Reading an antibody interface on a VapC45 domain

The surface this antibody covers is a patch of helices, strands and loops, where charged side chains mix with a few hydrophobic ones. It belongs to a VapC45 PIN like domain-containing protein from Hyphomicrobiales. Every structure and binding verdict here is a prediction drawn from a modeled interface, not a measurement.

Target: MKLLVDHNLSPAIARALQPLYPDHTFQALKDRFPPDTSDVDWMTELDRESGWAVLTKDLRIQSRPHERLALDRSKIVFFFLEGAWRKYSVPEAAARLIRLVPLMAKTVDIADRGRFALPINAGSKLRPHRD

Starting antibody Fv: VH: QVQLTESGPGLVAPSQSLSITCTVSGFSLTEYSIHWVRQPPGKGLEWLVVIFGAGSTHYNSALKSRLSISKDNSKSQVFLKMNSLQTDDTAMYYCARDMTLDYWGQGTTLTVSS VL: DIELTQSPATLSVTPGDSVSLSCRASQSVGQLLHWYQQKSHESPRLLIKYASTLESGIPSRFSGSGSGTDFTLSINSVETEDFGMYFCQQSRTQPLTFGGGTKLEIK

Predicted structure:
Amino acid sequence: MKLLVDHNLSPAIARALQPLYPDHTFQALKDRFPPDTSDVDWMTELDRESGWAVLTKDLRIQSRPHERLALDRSKIVFFFLEGAWRKYSVPEAAARLIRLVPLMAKTVDIADRGRFALPINAGSKLRPHRD
Amino acid sequence: QVQLTESGPGLVAPSQSLSITCTVSGFSLTEYSIHWVRQPPGKGLEWLVVIFGAGSTHYNSALKSRLSISKDNSKSQVFLKMNSLQTDDTAMYYCARDMTLDYWGQGTTLTVSS
Amino acid sequence: DIELTQSPATLSVTPGDSVSLSCRASQSVGQLLHWYQQKSHESPRLLIKYASTLESGIPSRFSGSGSGTDFTLSINSVETEDFGMYFCQQSRTQPLTFGGGTKLEIK
Repeated sequence: MKLLVDHNLSPAIARALQPLYPDHTFQALKDRFPPDTSDVDWMTELDRESGWAVLTKDLRIQSRPHERLALDRSKIVFFFLEGAWRKYSVPEAAARLIRLVPLMAKTVDIADRGRFALPINAGSKLRPHRD
Repeated sequence: QVQLTESGPGLVAPSQSLSITCTVSGFSLTEYSIHWVRQPPGKGLEWLVVIFGAGSTHYNSALKSRLSISKDNSKSQVFLKMNSLQTDDTAMYYCARDMTLDYWGQGTTLTVSS
Repeated sequence: DIELTQSPATLSVTPGDSVSLSCRASQSVGQLLHWYQQKSHESPRLLIKYASTLESGIPSRFSGSGSGTDFTLSINSVETEDFGMYFCQQSRTQPLTFGGGTKLEIK
């Protein structure tokens, strides 16, 4: 799995996960694309590479009707950190994500695209992300 | 068929500005990024700048103060400007498509000489 | 900036030989490394993208391997049209950077 950590999350998450899962790639968005890169632009670049998933708290493009079409057409799997995730410290979020990497990787192997709410616990099922 | 073609002034005096154009065909500038890359005679390649489909731009920080990129999607043209030219700016200038640089133009030579 | 160091600088071979060209990154680029061929007086041509993916229309005698910091371009049974310059490029971190190149020449 290739997982991009959106700039609304700490890049330390990608750096903490990488040593524990050498067969996967974890990258902070801001290390690859400067902060002023539009959501449409970095998603368009990722979509051409295939096999990328994105970890994010939210996407601004979801509320922009003309840009939403690019999101809906992309072959990217999105994992959203909703609810209680938004209150966790970076270390606590990283610790929980370590256990969820297998679930994310399995989802990327099966689905070409989709938007999912990531569960708190590794034993739980993914849910569709609600706009 | 994907094509990129650079056009520029050829010879420019020191302290002047470069303006070169990349004209593309076979794809939309709204869907693909365009990069500028230069190659001094007998030397390696140096990445200069990118403009993405929706208009985001990123510059090589070593040259950022002197570079400007823009485009006209309807004319399928990308424009590079470089200010304060010096003799070590003498190079072949290429435009290329995508982060993988999958298609390149033939290049345009810039010579900076008094 | 991520520096890419290519070795050897020059590689002299006879057609039919198999060769390997090295590219080393100063820090990890994951698999975001690409290989190009440039013949005399020509533009670069993409050979391999994402370390190991052969570009459409490139002969299967070309292959790429590696990840992180150490990458290899391999040519199985060099042909006369393969002589020229070979560059690596990383796209993990801006600015995009190129290696200094390896010249493949006839022995």

Numbering runs sequentially along each chain. Antibody residues are marked heavy-chain or light-chain, and all unmarked residues are the target's. Each trial mutates the parent sequence, meaning the best design so far.

1. Heavy-chain His58 touches Pro34, heavy-chain Asp98 forms a salt bridge with Arg48, and light-chain Leu32 rests on Arg32. True or false: heavy-chain H58Y and D98L with light-chain L32F change binding very little. Prediction: true, so the parent stays. The tyrosine keeps Pro34, while the phenylalanine reaches Thr25, Gln27 and Trp52. The leucine gives up the salt bridge, but heavy-chain Glu31 forms one with Arg48, perhaps compensating.

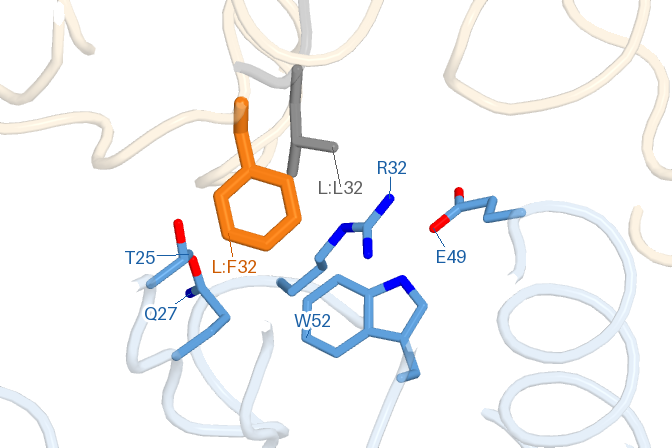
Light-chain L32F near Thr25, Gln27, Arg32 and Trp52, with the old side chain gray, the new one orange and target residues blue. The close-ups each come from a single predicted structure, whose polar contacts are dashed; a bond that most other predictions lack is treated as absent in the text.

2. Heavy-chain His58 in CDR-H2 meets Pro34, and heavy-chain Met99 in CDR-H3 lies against Glu45. How is binding affected by heavy-chain H58Y and M99Q? Prediction: positively, and both carry forward. The pose shifts, with the tyrosine covering Phe33 and Pro34 and the glutamine hydrogen bonding to Arg32. Broader ring packing and a polar partner for arginine could both help.

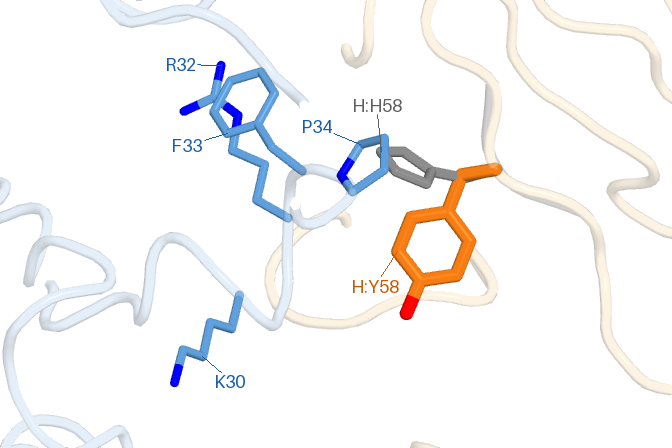
Heavy-chain H58Y near Phe33 and Pro34, with the old binder laid onto the new pose.

3. Heavy-chain Phe52 contacts Phe33, Pro34 and Glu45, heavy-chain Gly53 has no steady partner, and light-chain Leu32 meets Thr25, Gln27 and Trp52. Do heavy-chain F52W and G53R with light-chain L32G make a better or worse binder? Prediction: a far worse one. The model cannot place the antibody reliably, so crowding in CDR-H2 and lost light-chain packing remain guesses.

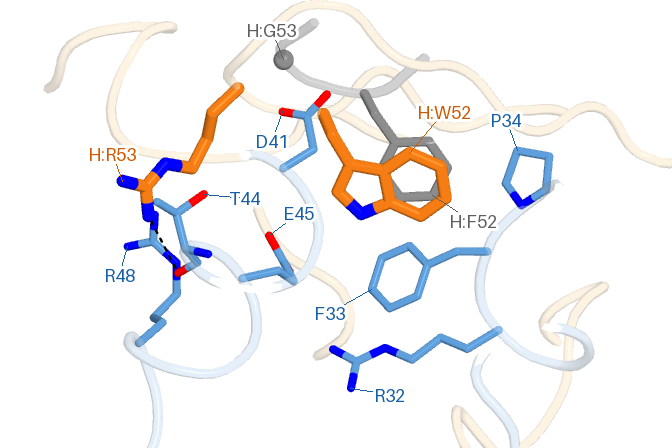
Heavy-chain F52W and G53R near Phe33, Pro34, Asp41 and Glu45.

4. Light-chain Leu32 touches Thr25, Gln27 and Trp52. In CDR-L3, light-chain Arg92 meets Gln18 and hydrogen bonds with Phe26 and Gln27, while light-chain Thr93 rests on Asp31. True or false: light-chain L32Q, R92Y and T93S leave binding much the same. Prediction: false; it improves, and all three join the parent. The glutamine keeps only Thr25, and the serine just grazes Asp31. The tyrosine preserves the hydrogen bonds and lies across Gln18, Thr25, Phe26 and Gln27, a plausible but unisolated source of the gain.

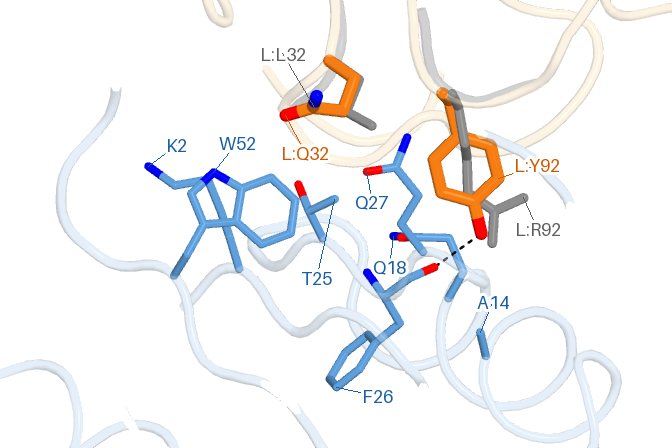
Light-chain R92Y and L32Q near Gln18, Thr25, Phe26 and Gln27.

5. Light-chain Ser93 hardly reaches Asp31. What does light-chain S93K do to binding? Prediction: it improves it, and the lysine is kept. This lone mutation restores packing against Asp31. Extra reach and a positive charge near the acid probably outweigh repulsion from nearby Arg15, although no salt bridge appears.

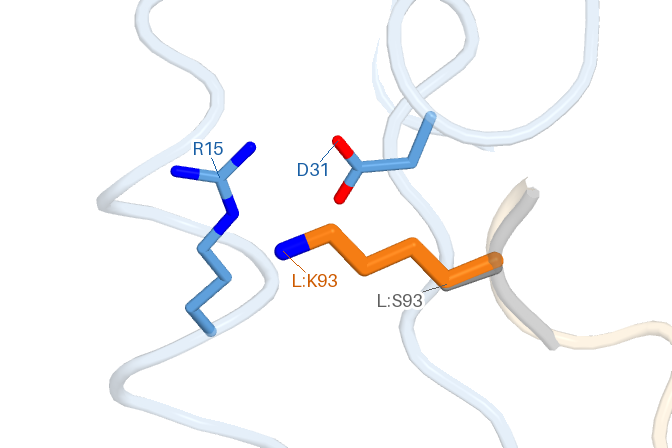
Light-chain S93K with Arg15 and Asp31.

6. Heavy-chain Ser33 hydrogen bonds to Glu45, and the backbone of light-chain Ser91 bonds to Gln27. Would heavy-chain S33F with light-chain S91L give a better or worse binder? Prediction: a worse one. The leucine keeps the backbone bond. The new ring touches Phe33 and Glu45 but cannot replace the hydroxyl, and it may crowd heavy-chain Phe52 and Tyr58, which lose Glu45 and Phe33 respectively.

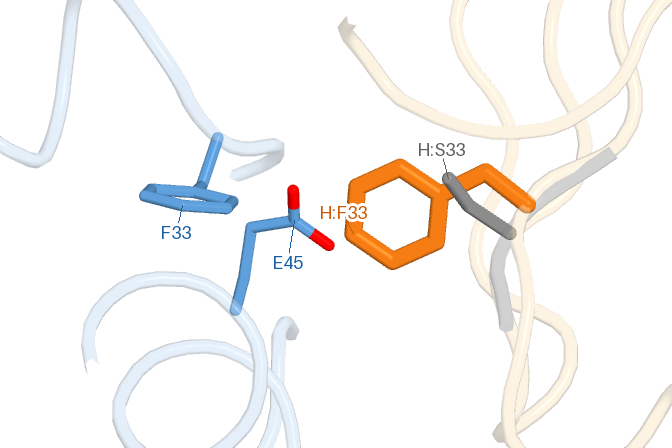
Heavy-chain S33F with the target's Phe33 and Glu45.

7. Arg48 takes a backbone hydrogen bond from heavy-chain Glu31 and a salt bridge from heavy-chain Asp98, while heavy-chain Thr57 skims Pro34. True or false: heavy-chain E31L, T57I and D98N barely alter binding. Prediction: false; it deteriorates sharply. The pose moves, and none of the new residues holds a steady contact. Removing both acids near Arg48 likely leaves nothing to compensate, unlike in trial 1.

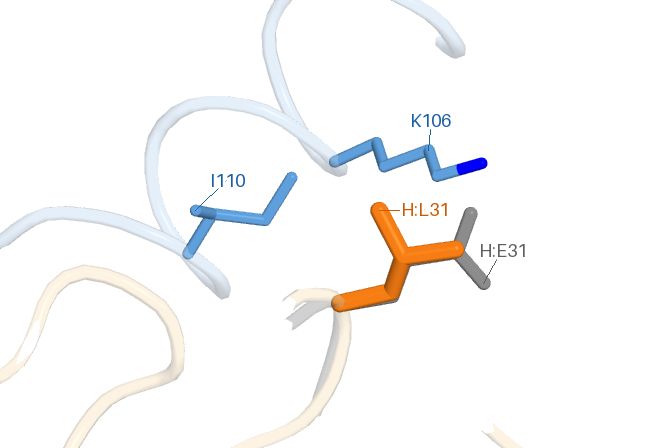
Heavy-chain E31L with Lys106 and Ile110, the old binder laid onto the new pose.

8. Heavy-chain Ala54 bonds to Asp41 through its backbone. How does binding respond to heavy-chain A54K? Prediction: it doesn't, really, and the parent stands. The lysine keeps that bond and leans on Asp41 without forming a salt bridge, while heavy-chain Tyr58 loses Phe33. The backbone seems to do the useful work here.

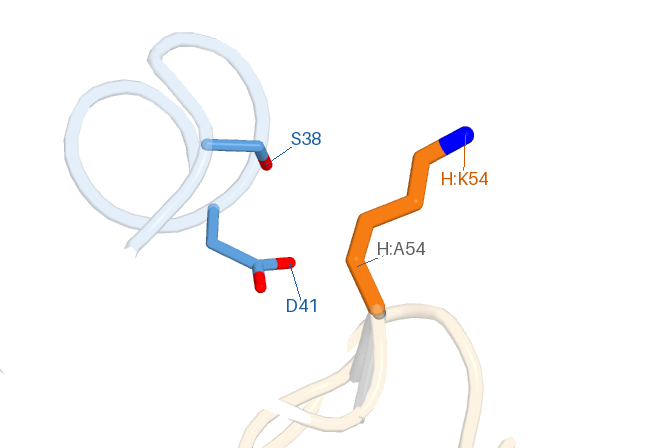
Heavy-chain A54K near Ser38 and Asp41.

9. Heavy-chain Tyr58 covers Phe33 and Pro34, and light-chain Ser28 hydrogen bonds to Gln18. Is the binder better or worse with heavy-chain Y58F and light-chain S28A? Prediction: neither; it stays comparable, and the parent is retained. The phenylalanine holds the same contacts, and the alanine still touches Gln18. Both hydroxyls look dispensable in this setting.

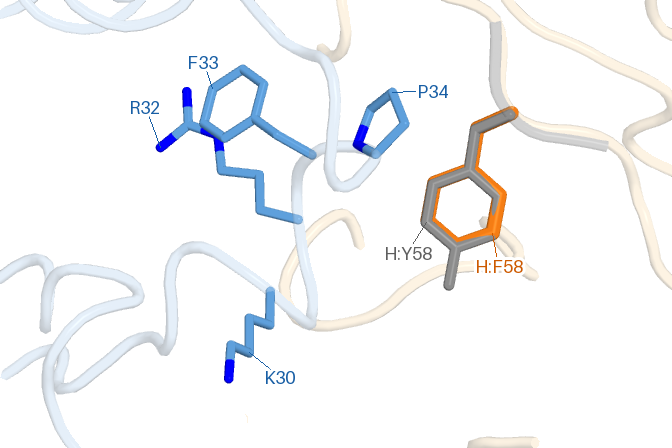
Heavy-chain Y58F near Arg32, Phe33 and Pro34.

10. Heavy-chain Tyr32 lies against Arg48, heavy-chain Asp98 pairs with it, and light-chain Tyr50 touches Glu49. True or false: heavy-chain Y32K and D98I with light-chain Y50F make little difference to binding. Prediction: false; it falls steeply. The lysine only brushes Arg48, the isoleucine finds no stable partner, and the phenylalanine leaves Glu49. Hydrogen bonds to Glu45, Asp41 and Asp36 also go. Removing an acid and adding a base beside arginine is probably costly.

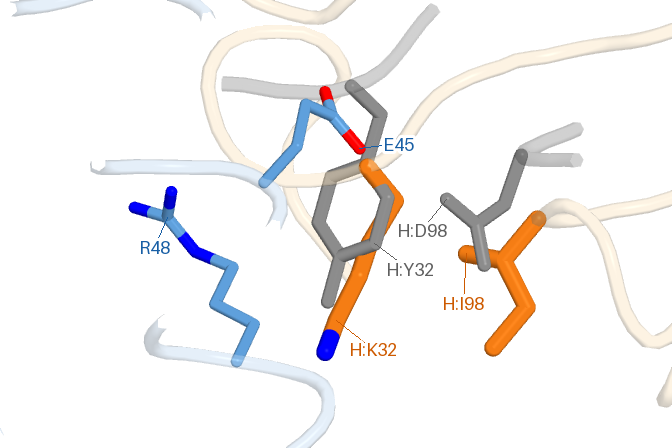
Heavy-chain D98I and Y32K near Glu45 and Arg48.

11. Heavy-chain Tyr58 covers Phe33 and Pro34, light-chain Tyr50 meets Glu49, and light-chain Gln94 hydrogen bonds to the backbone of Asp31 and Arg32. How is binding affected by heavy-chain Y58L with light-chain Y50R and Q94K? Prediction: very negatively. The leucine loses Phe33 and the lysine loses Arg32. The arginine gains a salt bridge with Glu49 but sits near Lys2. The lost contacts and that repulsion may outweigh the new pair.

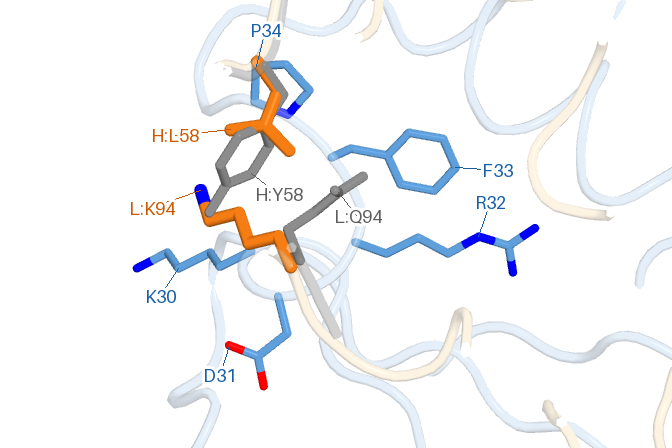
Light-chain Q94K and heavy-chain Y58L near Asp31, Arg32, Phe33 and Pro34.

12. Heavy-chain Ser56 touches Pro34 and hydrogen bonds to Asp36, while light-chain Tyr92 bonds to the Phe26 backbone. Do heavy-chain S56G and light-chain Y92F yield a better or worse binder? Prediction: a worse one. The ring keeps its packing, but these hydrogen bonds vanish, as do heavy-chain bonds to Asp41 and Glu45. Either missing hydroxyl could be responsible.

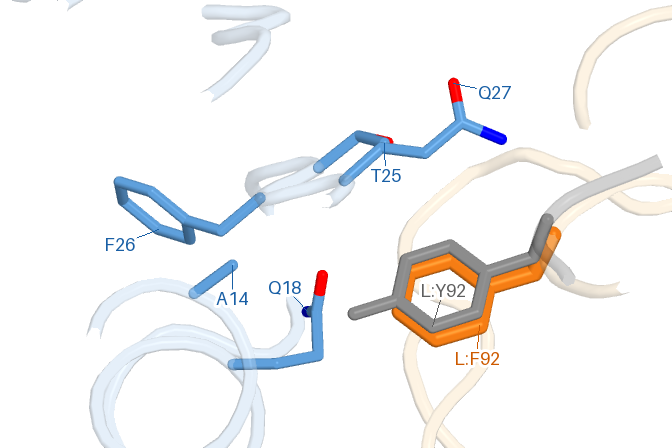
Light-chain Y92F near Gln18, Thr25, Phe26 and Gln27.

13. Heavy-chain Phe52 sits on Phe33, Pro34 and Glu45, light-chain Val29 grazes Thr25, and light-chain Gln94 holds Asp31 and Arg32. True or false: binding hardly changes with heavy-chain F52R plus light-chain V29S and Q94E. Prediction: false; it is far weaker. No trustworthy pose emerges, so contacts cannot explain the drop. As in trial 3, heavy-chain Phe52 is replaced, which hints that it matters.

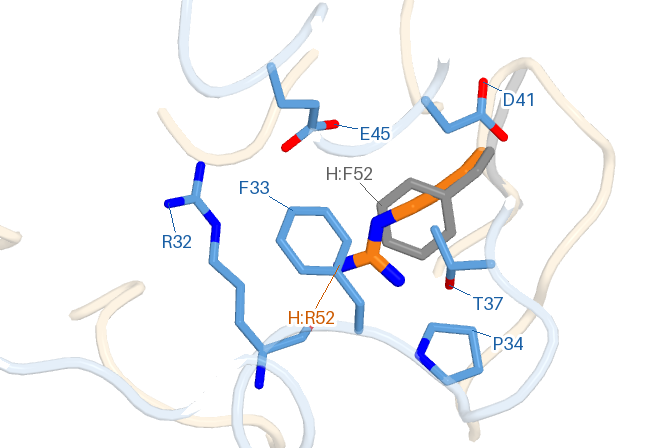
Heavy-chain F52R near Phe33, Pro34 and Glu45, with the variant laid onto the earlier design's pose.

14. Light-chain Ser28 bonds to Gln18, light-chain Tyr92 touches Gln18 and bonds to Phe26, and light-chain Lys93 rests on Asp31. What happens to binding with light-chain S28A, Y92F and K93R? Prediction: it suffers badly. The arginine keeps the lysine's contacts, but Gln18 is nearly abandoned and the Phe26 bond disappears. S28A was tolerated in trial 9, so it may hurt only when the neighboring tyrosine changes too, though the arginine could also contribute.

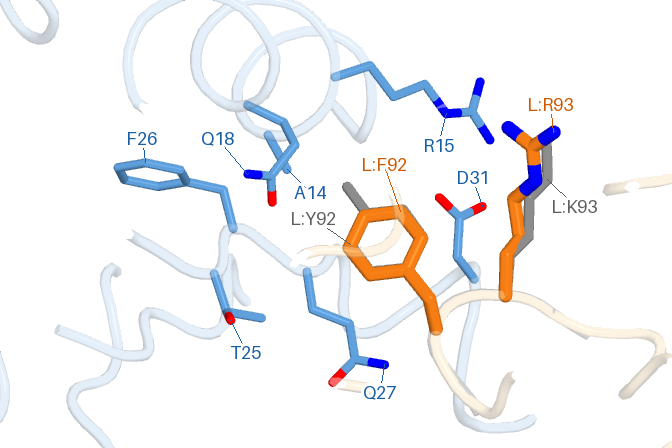
Light-chain Y92F and K93R near Arg15, Gln18, Phe26 and Asp31.

15. Heavy-chain Gln99 hydrogen bonds to Arg32, and light-chain Ser28 to Gln18. Better or worse with heavy-chain Q99D and light-chain S28N? Prediction: a much worse binder. The aspartate forms a salt bridge with Arg32, and the asparagine adds Pro19 and Pro22, though heavy-chain Tyr58 loses Phe33. These contacts don't account for such a drop. One possibility is the cost of placing another acid near Glu45.

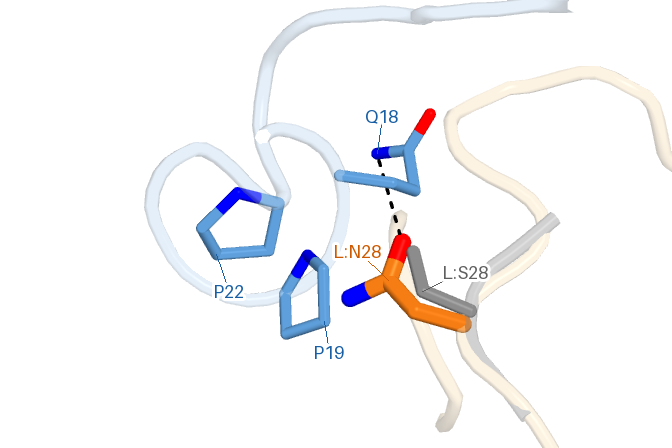
Light-chain S28N with Gln18, Pro19 and Pro22.

16. Heavy-chain Ala54 bonds to Asp41, heavy-chain Tyr58 covers Phe33 and Pro34, and light-chain Gln94 bonds to Asp31 and Arg32. True or false: heavy-chain A54K and Y58V with light-chain Q94T leave binding about level. Prediction: false; it deteriorates. The lysine adds packing on Val40 and Asp41, but the valine misses Phe33 and the threonine drops the Arg32 bond. Since A54K alone is neutral, the shortened side chains are likelier causes.

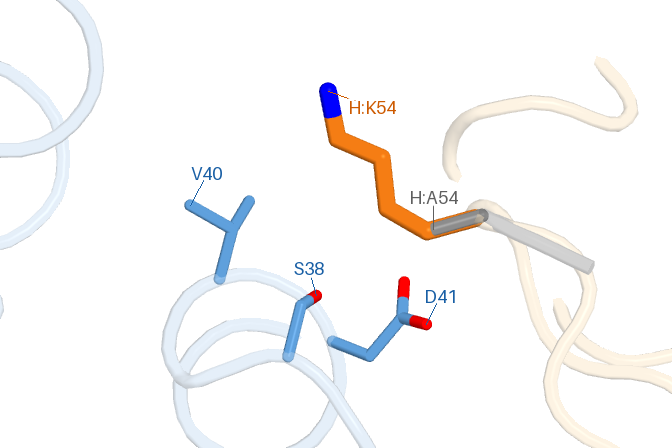
Heavy-chain A54K near Ser38, Val40 and Asp41.

17. Heavy-chain Tyr58 rests on Phe33 and Pro34, and light-chain Tyr50 on Glu49. How is binding affected by heavy-chain Y58F with light-chain Y50R? Prediction: negatively. The phenylalanine keeps its contacts and the arginine pairs with Glu49, but heavy-chain Ser56 loses its bond to the Asp36 backbone. Given trial 9, suspicion falls on the arginine, whose salt bridge may not repay the loss of a ring.

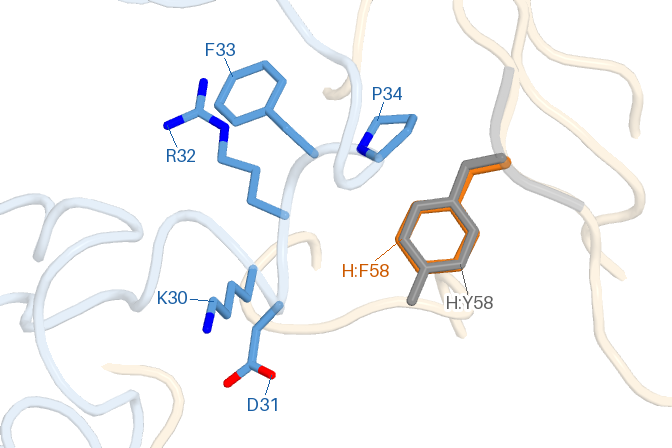
Heavy-chain Y58F near Arg32, Phe33 and Pro34.

The best design comes from trial 5 and carries heavy-chain H58Y and M99Q with light-chain L32Q, R92Y and T93K. It has a confidently modeled interface and is predicted to bind far better than the start.

Final sequence: VH: QVQLTESGPGLVAPSQSLSITCTVSGFSLTEYSIHWVRQPPGKGLEWLVVIFGAGSTYYNSALKSRLSISKDNSKSQVFLKMNSLQTDDTAMYYCARDQTLDYWGQGTTLTVSS VL: DIELTQSPATLSVTPGDSVSLSCRASQSVGQQLHWYQQKSHESPRLLIKYASTLESGIPSRFSGSGSGTDFTLSINSVETEDFGMYFCQQSYKQPLTFGGGTKLEIK

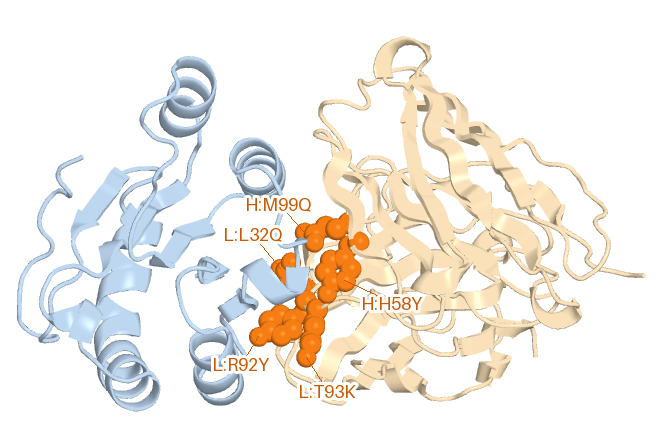
The final complex, with the target pale blue, the binder pale orange and side chains that differ from the start as orange spheres.

So what does this target want? On the heavy-chain side, the predictions favor aromatic rings over Phe33 and Pro34: phenylalanine at 52, and tyrosine or phenylalanine at 58. They favor small hydroxyl side chains at heavy-chain 33 and 56 for Glu45 and Asp36, a neutral glutamine at heavy-chain 99 for Arg32, and an acid near Arg48, supplied by heavy-chain Asp98.

On the light-chain side, they favor Tyr92 along the strand from Thr25 to Gln27, Lys93 beside Asp31, Gln94 against the Asp31 and Arg32 backbone, and Tyr50 by Glu49. Only the lysine's gain is isolated, so the other preferences are inferred from combined mutations.

The predictions argue against stripping the acids around Arg48, putting a non-aromatic residue at heavy-chain 58, or removing the hydroxyl of light-chain Tyr92. They also discourage chasing salt bridges for their own sake, since the designs that add one at Arg32 or Glu49 are all predicted to bind worse.